# Side-chain edits in a minibinder against a Pantoea 2'-5' RNA ligase superfamily protein

The target was a 2'-5' RNA ligase superfamily protein from Pantoea.

Target sequence: MELRHHLESIYAARSRQTLTQWQGANASSACTATKSFYPEHLYALTSGIRPSLNPAIIALLHELGALTAGDSRADIMHPDNFHVTFLPVTPAQYQRRETMPSTLSLEKAFNQSVKHRHLQVDMLRLVALPDQLLLAGVPDELAVTERALFWETLMSGEWREPLQERHAGKSSPPAFWHTTLLRYQAATLPASLRAFFIANQHQCYGSVQGTIRLAATTYNWSDVNFLTD

Starting binder sequence: MSLEEFIELLEEVKGRSFKNPSGTKKFKDFVVELLRMKEQYKDILETSGDEELKKAFKALFLLFLKQFRAFKEELKRND

Structure prediction before any mutation:
């Protein structure tokens, strides 16, 4: 109950901030194309689930595709690549799987920290960023505990520096439990997507669940090499 | 569809029920969503100076209304 109310509050606050920002930027020059800031071919070490999608999420992705048809700035999550991040470990920085460092110590830290290996995220809802739409929800308590343990184990070992770099030097894992549905190559979402968010921000998209796995992945999990069963 | 046509549709569906209690609940839930979206549309029309947003919201409402009509007909067939 306390976790649920806390997460719901911060998700709502983030979306309110975005709505205000859209109003301030709506006038004239807000929509400028920007280059991708996440190199699509680089690998990152991360962890998460690759859940089966429920009908509401499938419909959501189809609706977003229809709203952005013919708009090359929109980068929508492909249903086959849909995932929920548990804990990202490194920045996207490895050119090929063969050039990555040994992951044996990372696998050991994962196996020591993440015993249950299950993540369920409930009450999924839309959260807006100025140029993105997220789907975010409330994780099960054991997954929260295991992510914190994994974080602390990584911070005490050889993965500390990449983890700190990936998380901008923060002392704890991110509060959000989410996936990105769409990124837009401009400062703000176009009117069609802003309207979509306003109309649907209170919709519930259900739950997802799956086995937490450690992986090497490219942008949007378009190429995935699982390091654990 | 104009705002006036939307209001007329809402009045038409008000009070509707189906023999199957599950169908009646689904229909009422959809009507609640229509009313919520109508209030959002009204608010955008009254408070926003962004004409592209108003146009986008109208287009979204028309799509939702089309989906609602199809849903209503499906419920009637399965009742």

Every structure and binding outcome described here was predicted by computation, and none was measured in a laboratory.

## The contact with the target's backbone, and the binder's first helix

Carrying Q40D, the binder was predicted to interact with the target far more weakly than the starting design, which remained the incumbent, the best design so far. Gln40, in the binder's second helix, had formed a hydrogen bond to the backbone of target Ile198. With Asp40, no reliable binding pose emerged. A glutamine amide can donate a hydrogen bond to a backbone carbonyl, whereas the shorter, negatively charged aspartate cannot, so losing that donor was the likely cause.

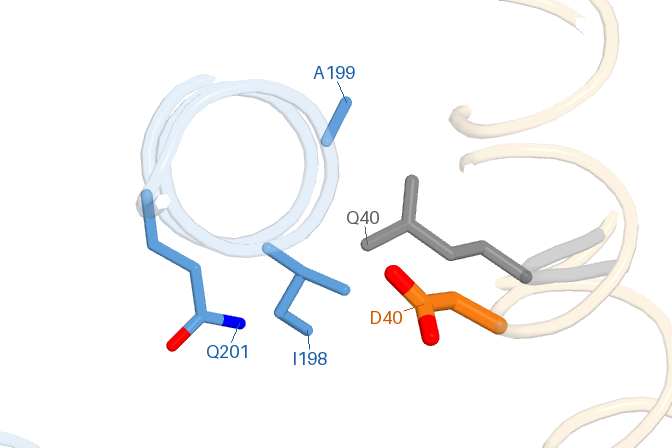
Q40D is laid onto the earlier design's pose, with the old side chain in gray, the new one in orange, and target Ile198, Ala199 and Gln201 in blue. Here and below, any dashes link polar atoms that lie close in one sampled model; the text counts only contacts that most of the models share.

Judged against the incumbent, the L9F variant's predicted hold on the target was neither firmer nor looser, and the edit was not kept. Position 9 lay in the binder's first helix, where neither leucine nor phenylalanine made a lasting contact with the target. Exchanging one hydrophobic residue for a larger one there apparently mattered little to the binding face.

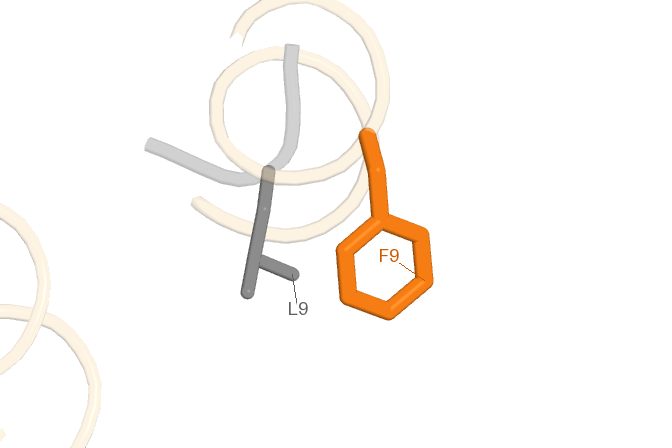
L9F is shown in close-up, with no target residue near enough to be drawn.

## Light contacts along the second and third helices

With Q67H present, the binder's modelled hold loosened greatly, and the incumbent stood. Gln67, in the binder's third helix, had only grazed target Glu63, yet the histidine variant could not be placed on the target with confidence. A rigid ring may have fitted less easily than a flexible amide, but so faint a contact did not explain so large a loss.

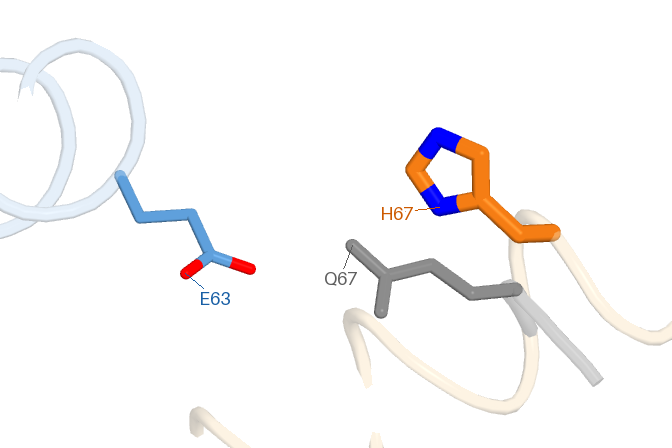
Q67H is overlaid on the earlier design's pose beside target Glu63.

When E52F was made in the binder, predicted binding went down, and the edit was dropped. Glu52 of the third helix had brushed target Ala191, while the phenylalanine variant had no well-defined pose. Glutamate is comfortable in water, and replacing it may have exposed a large hydrophobic ring without giving that ring anywhere to settle.

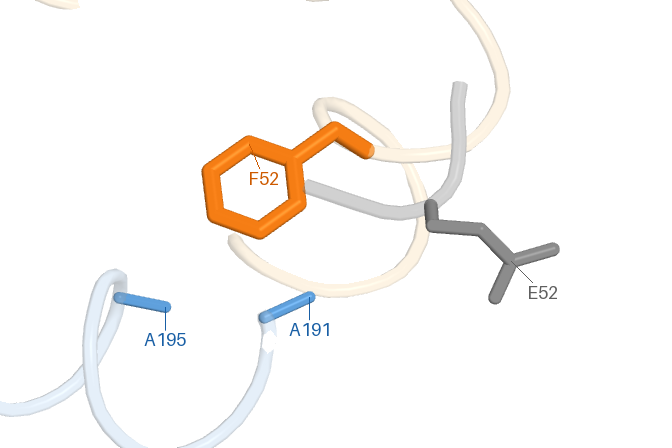
E52F is laid onto the earlier design's pose near target Ala191 and Ala195.

I44E greatly weakened predicted binding and was discarded. Ile44, in the binder's second helix, had made only marginal contact with target Ile198, and with Glu44 the arrangement of the complex became uncertain. Binder Leu53 and Phe57 also lay against that target isoleucine in the incumbent, so the edit probably brought a charge to the edge of a hydrophobic cluster. A carboxylate is costly to pull out of water unless a polar partner awaits it.

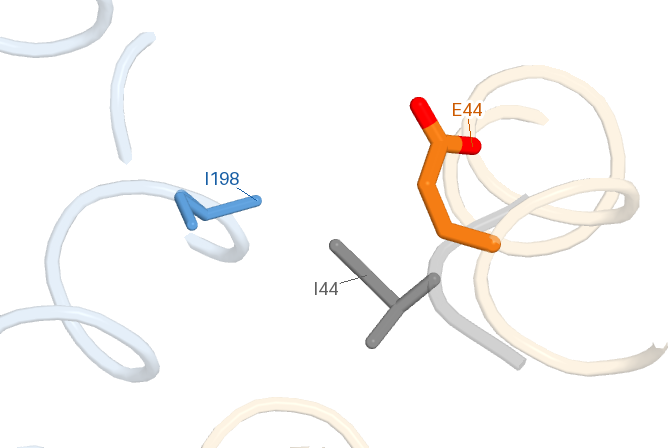
I44E is superimposed on the earlier design's pose next to target Ile198.

Carrying R36I, the binder formed a far weaker computed interaction than the incumbent, so Arg36 stayed. This second-helix arginine had lightly touched target His202, and the isoleucine variant gave no dependable pose. The reach or the charged, hydrogen-bonding tip of arginine may have mattered, although its slight contact left the reason open.

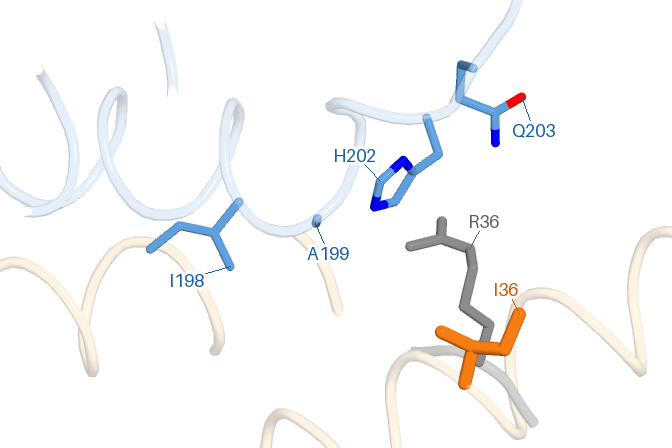
R36I is laid onto the earlier design's pose with target Ile198, Ala199, His202 and Gln203.

## The face against the target helix

Judged against the incumbent, the Q40V variant's predicted hold was looser, and it was set aside. The edit removed the amide through which binder Gln40 bonded to the backbone of target Ile198, and no convincing pose remained. Valine is uncharged, so the earlier loss with aspartate was unlikely to be a matter of charge alone. Both replacements were shorter than glutamine, and neither side chain could donate a hydrogen bond.

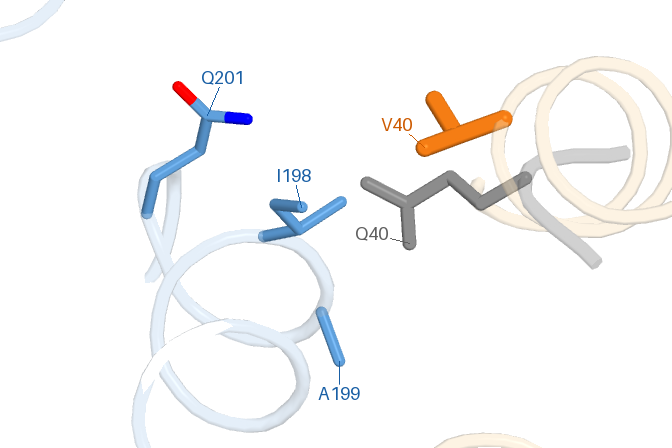
Q40V is shown with target Ile198, Ala199 and Gln201.

Once A56Y was present, the binder's predicted hold loosened sharply, and the incumbent was retained. Ala56, in the binder's third helix, had rested against target Ala191, whereas the tyrosine variant found no settled position on the target. Two alanines in contact imply closely spaced helices, and a tyrosine ring probably needed more room than the gap offered. A small interface residue does not always mark a cavity waiting to be filled.

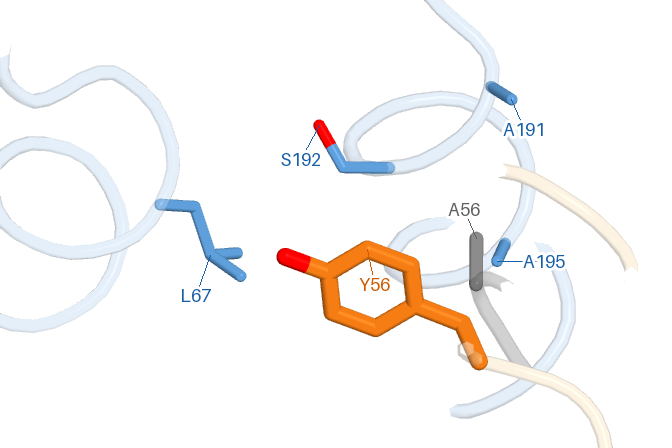
A56Y is shown with target Leu67, Ala191, Ser192 and Ala195.

Making F57W sent computed binding far down, so Phe57 was kept. From the binder's third helix, its ring had covered target Ala195, Ile198 and Ala199, a nonpolar patch on adjacent turns of the target helix. The tryptophan variant could not be positioned reliably. Both residues are aromatic, which suggested that size and shape were the difficulty, with the larger indole fitting poorly where a phenyl ring had sat.

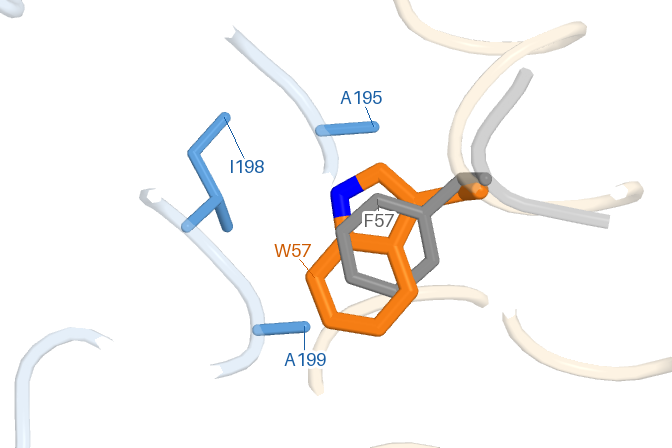
F57W is overlaid on the earlier design's pose with target Ala195, Ile198 and Ala199.

R36M weakened predicted binding by a wide margin and was not carried forward. In place of the glancing contact between binder Arg36 and target His202, there was no trustworthy pose to inspect. Methionine is long, flexible and well suited to helices, so the earlier loss was hard to blame solely on the short, branched shape of isoleucine. Together, the two trials pointed toward arginine's guanidinium group as the feature that mattered.

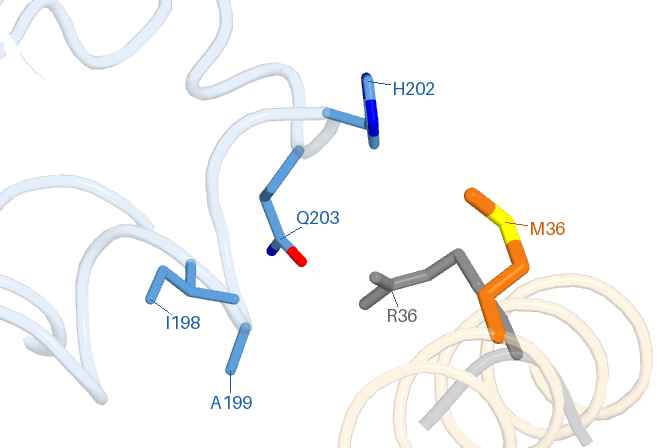
R36M is shown with target Ile198, Ala199, His202 and Gln203.

Carrying L53Y, the binder was predicted to bind far more weakly than the incumbent, which stayed in place. Leu53 of the binder's third helix had nestled against target Arg194, Ala195 and Ile198. With tyrosine, the binding mode was unresolved. A longer, flat side chain ending in a hydroxyl probably could not occupy the same space, echoing the results of enlarging binder positions 56 and 57.

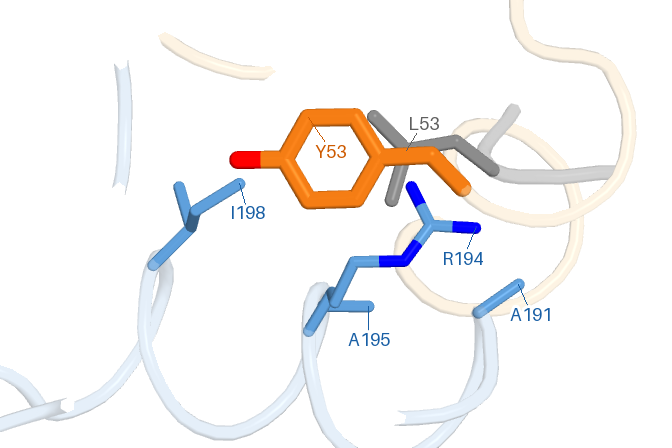
L53Y is laid onto the earlier design's pose with target Ala191, Arg194, Ala195 and Ile198.

## The periphery and the backbone contact

Judged against the incumbent, the F64K variant's predicted hold was far firmer, and it became the new incumbent. Neither Phe64 nor Lys64, in the binder's third helix, kept a consistent contact with the target, so direct contacts did not explain the gain. Lysine may have suited a water-exposed position better than a hydrophobic ring, or its positive charge may have helped at a distance.

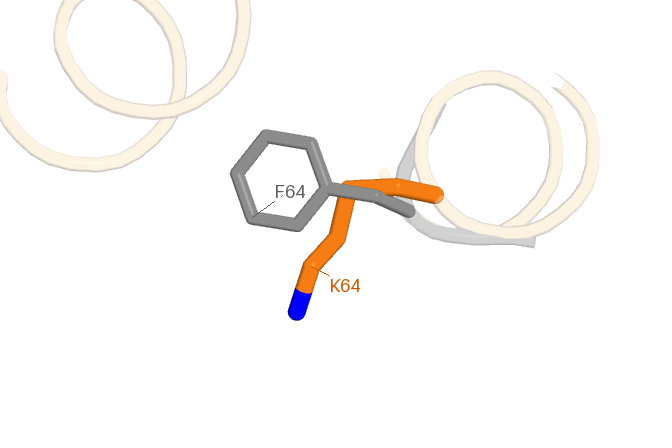
F64K is shown in close-up, with no target residue close enough to appear.

With Q40F added to the incumbent, which now carried Lys64, the modelled hold became far looser, and the edit was rejected. The hydrogen bond from binder Gln40 to the backbone of target Ile198 again gave way to an uncertain pose. Acidic, small hydrophobic and aromatic replacements had now all fared worse. The simplest reading was that this position needed a hydrogen-bond donor of suitable reach, and that hydrophobic bulk was no substitute.

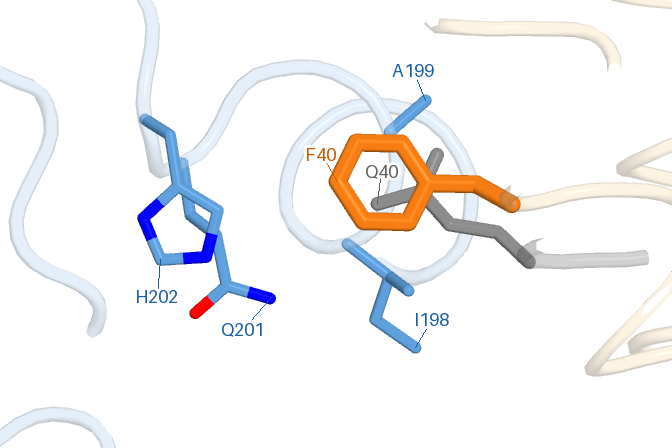
Q40F is shown with target Ile198, Ala199, Gln201 and His202.

When S2T was made, predicted binding stayed about where it was, and the incumbent kept Ser2. Neither small hydroxyl-bearing residue engaged the target steadily from this loop at the binder's N-terminus. Elsewhere, binder Leu60 lost its contact with target Ala195, which suggested that this particular contact contributed little.

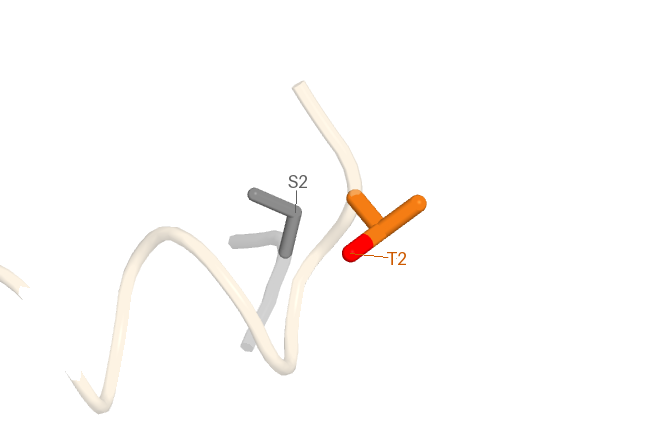
S2T is shown in close-up, without any target residue in drawing range.

## The second helix and the end of the target helix

E33F greatly strengthened predicted binding and joined F64K in the incumbent. Glu33, in the binder's second helix, had hydrogen-bonded to target Gln203 in the starting design, but in the F64K design it merely skimmed target Asn200. Phe33 lay against target Ala199, Asn200 and Gln203. Polar residues offer packing surface too, through their methylene groups and flat amides, and a broad ring plausibly used it better than a carboxylate did.

Other contacts shifted as well. Binder Arg36 gave up a hydrogen bond that it had made to the backbone of target Ala199 in the F64K design, and settled against target His202. Binder Met37 gained contact with target Ala199, binder Lys64 formed a salt bridge with target Glu63, and binder Leu60 left target Ala195. The gain may therefore have reflected this wider adjustment as well as the ring itself.

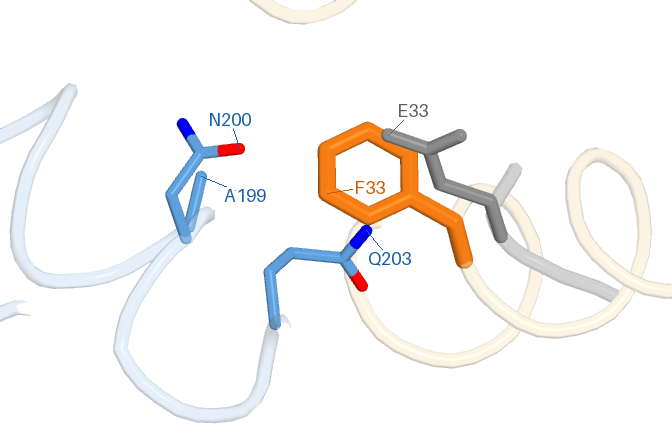
E33F is shown with target Ala199, Asn200 and Gln203.

Carrying F33K, the binder formed a weaker predicted interaction than the incumbent, so Phe33 stayed. Lys33 replaced the ring's packing with hydrogen bonds to target Asn200 and the backbone of target Ala199. Binder Leu60 regained target Ala195, but binder Arg36 no longer rested on target His202, and the salt bridge from binder Lys64 to target Glu63 disappeared. Hydrogen bonds near a protein surface must compete with water, and these apparently did not repay what was lost.

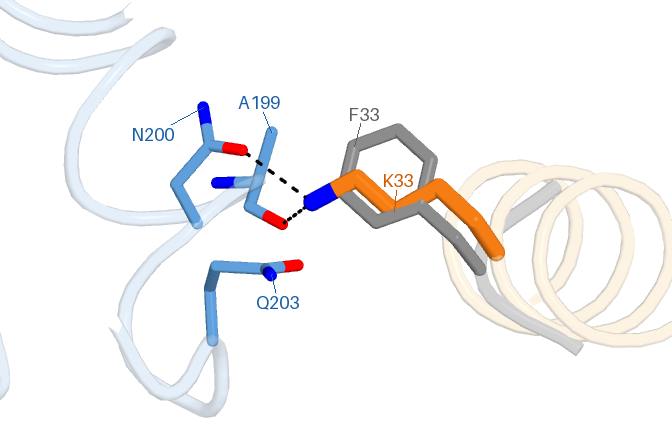
F33K is shown beside target Ala199, Asn200 and Gln203.

Judged against the incumbent, the M37Q variant's computed hold was far looser, and the edit was not adopted. Gln37, in the binder's second helix, still lay against target Ala199, as Met37 had. The losses appeared elsewhere: binder Phe33 parted from target Ala199, and binder Leu60 from target Phe196. Glutamine resembles methionine in length but ends in a polar amide, which may have disturbed the surrounding hydrophobic packing even though its own contact survived.

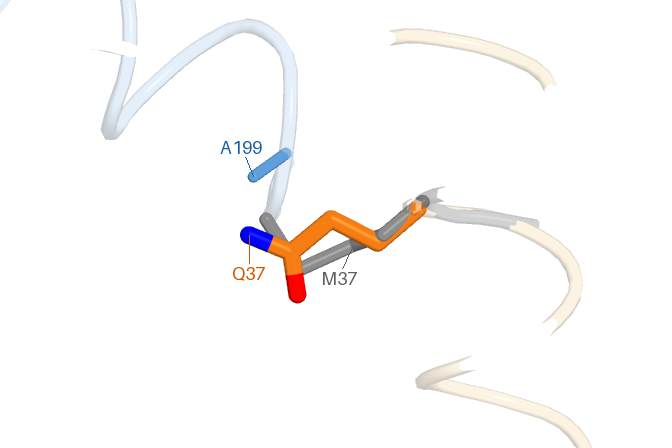
M37Q is shown beside target Ala199.

## The whole interface

The best design overall carried E33F/F64K. It was predicted to bind far better than the starting design, and its interface was modelled with confidence.

Final binder sequence: MSLEEFIELLEEVKGRSFKNPSGTKKFKDFVVFLLRMKEQYKDILETSGDEELKKAFKALFLLKLKQFRAFKEELKRND

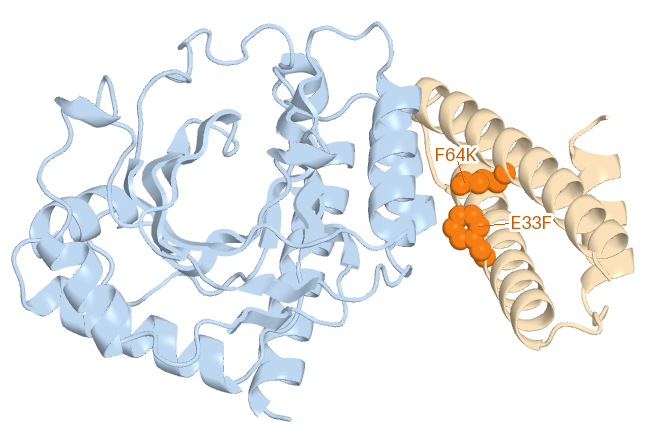
The whole final complex is shown with the target in pale blue, the binder in pale orange, and the side chains changed by E33F/F64K as orange spheres.

The predictions favored a binder whose second and third helices fitted closely against the target helix running from Ala191 to Gln201. The center of that fit was nonpolar. Binder Leu53 met target Arg194, Ala195 and Ile198, the small binder Ala56 faced target Ala191, and binder Phe57 covered target Ala195, Ile198 and Ala199. Toward the end of the target helix, the preferred binder residues were an aromatic ring at position 33 and a hydrophobic methionine at 37, both touching target Ala199.

Around this center, the predictions favored particular polar residues on the binder: glutamine at 40 to bond with the backbone of target Ile198, arginine at 36 beside target His202, and lysine at 64 within reach of target Glu63. Binder Asp50 formed a salt bridge with target Arg194, and binder Leu60 leaned on target Phe196, although neither position was tested by an edit.

The changes to avoid, by these predictions, were larger aromatic side chains at binder positions 53, 56 and 57, loss of the donor at 40 or the arginine at 36, and polar or charged replacements at 33, 37 and 44. A light contact did not make a position free to change, since edits at binder Glu52 and Gln67 also lowered computed binding. The modelled target preferred a snug hydrophobic center with no added bulk, bordered by polar side chains long enough to reach their partners.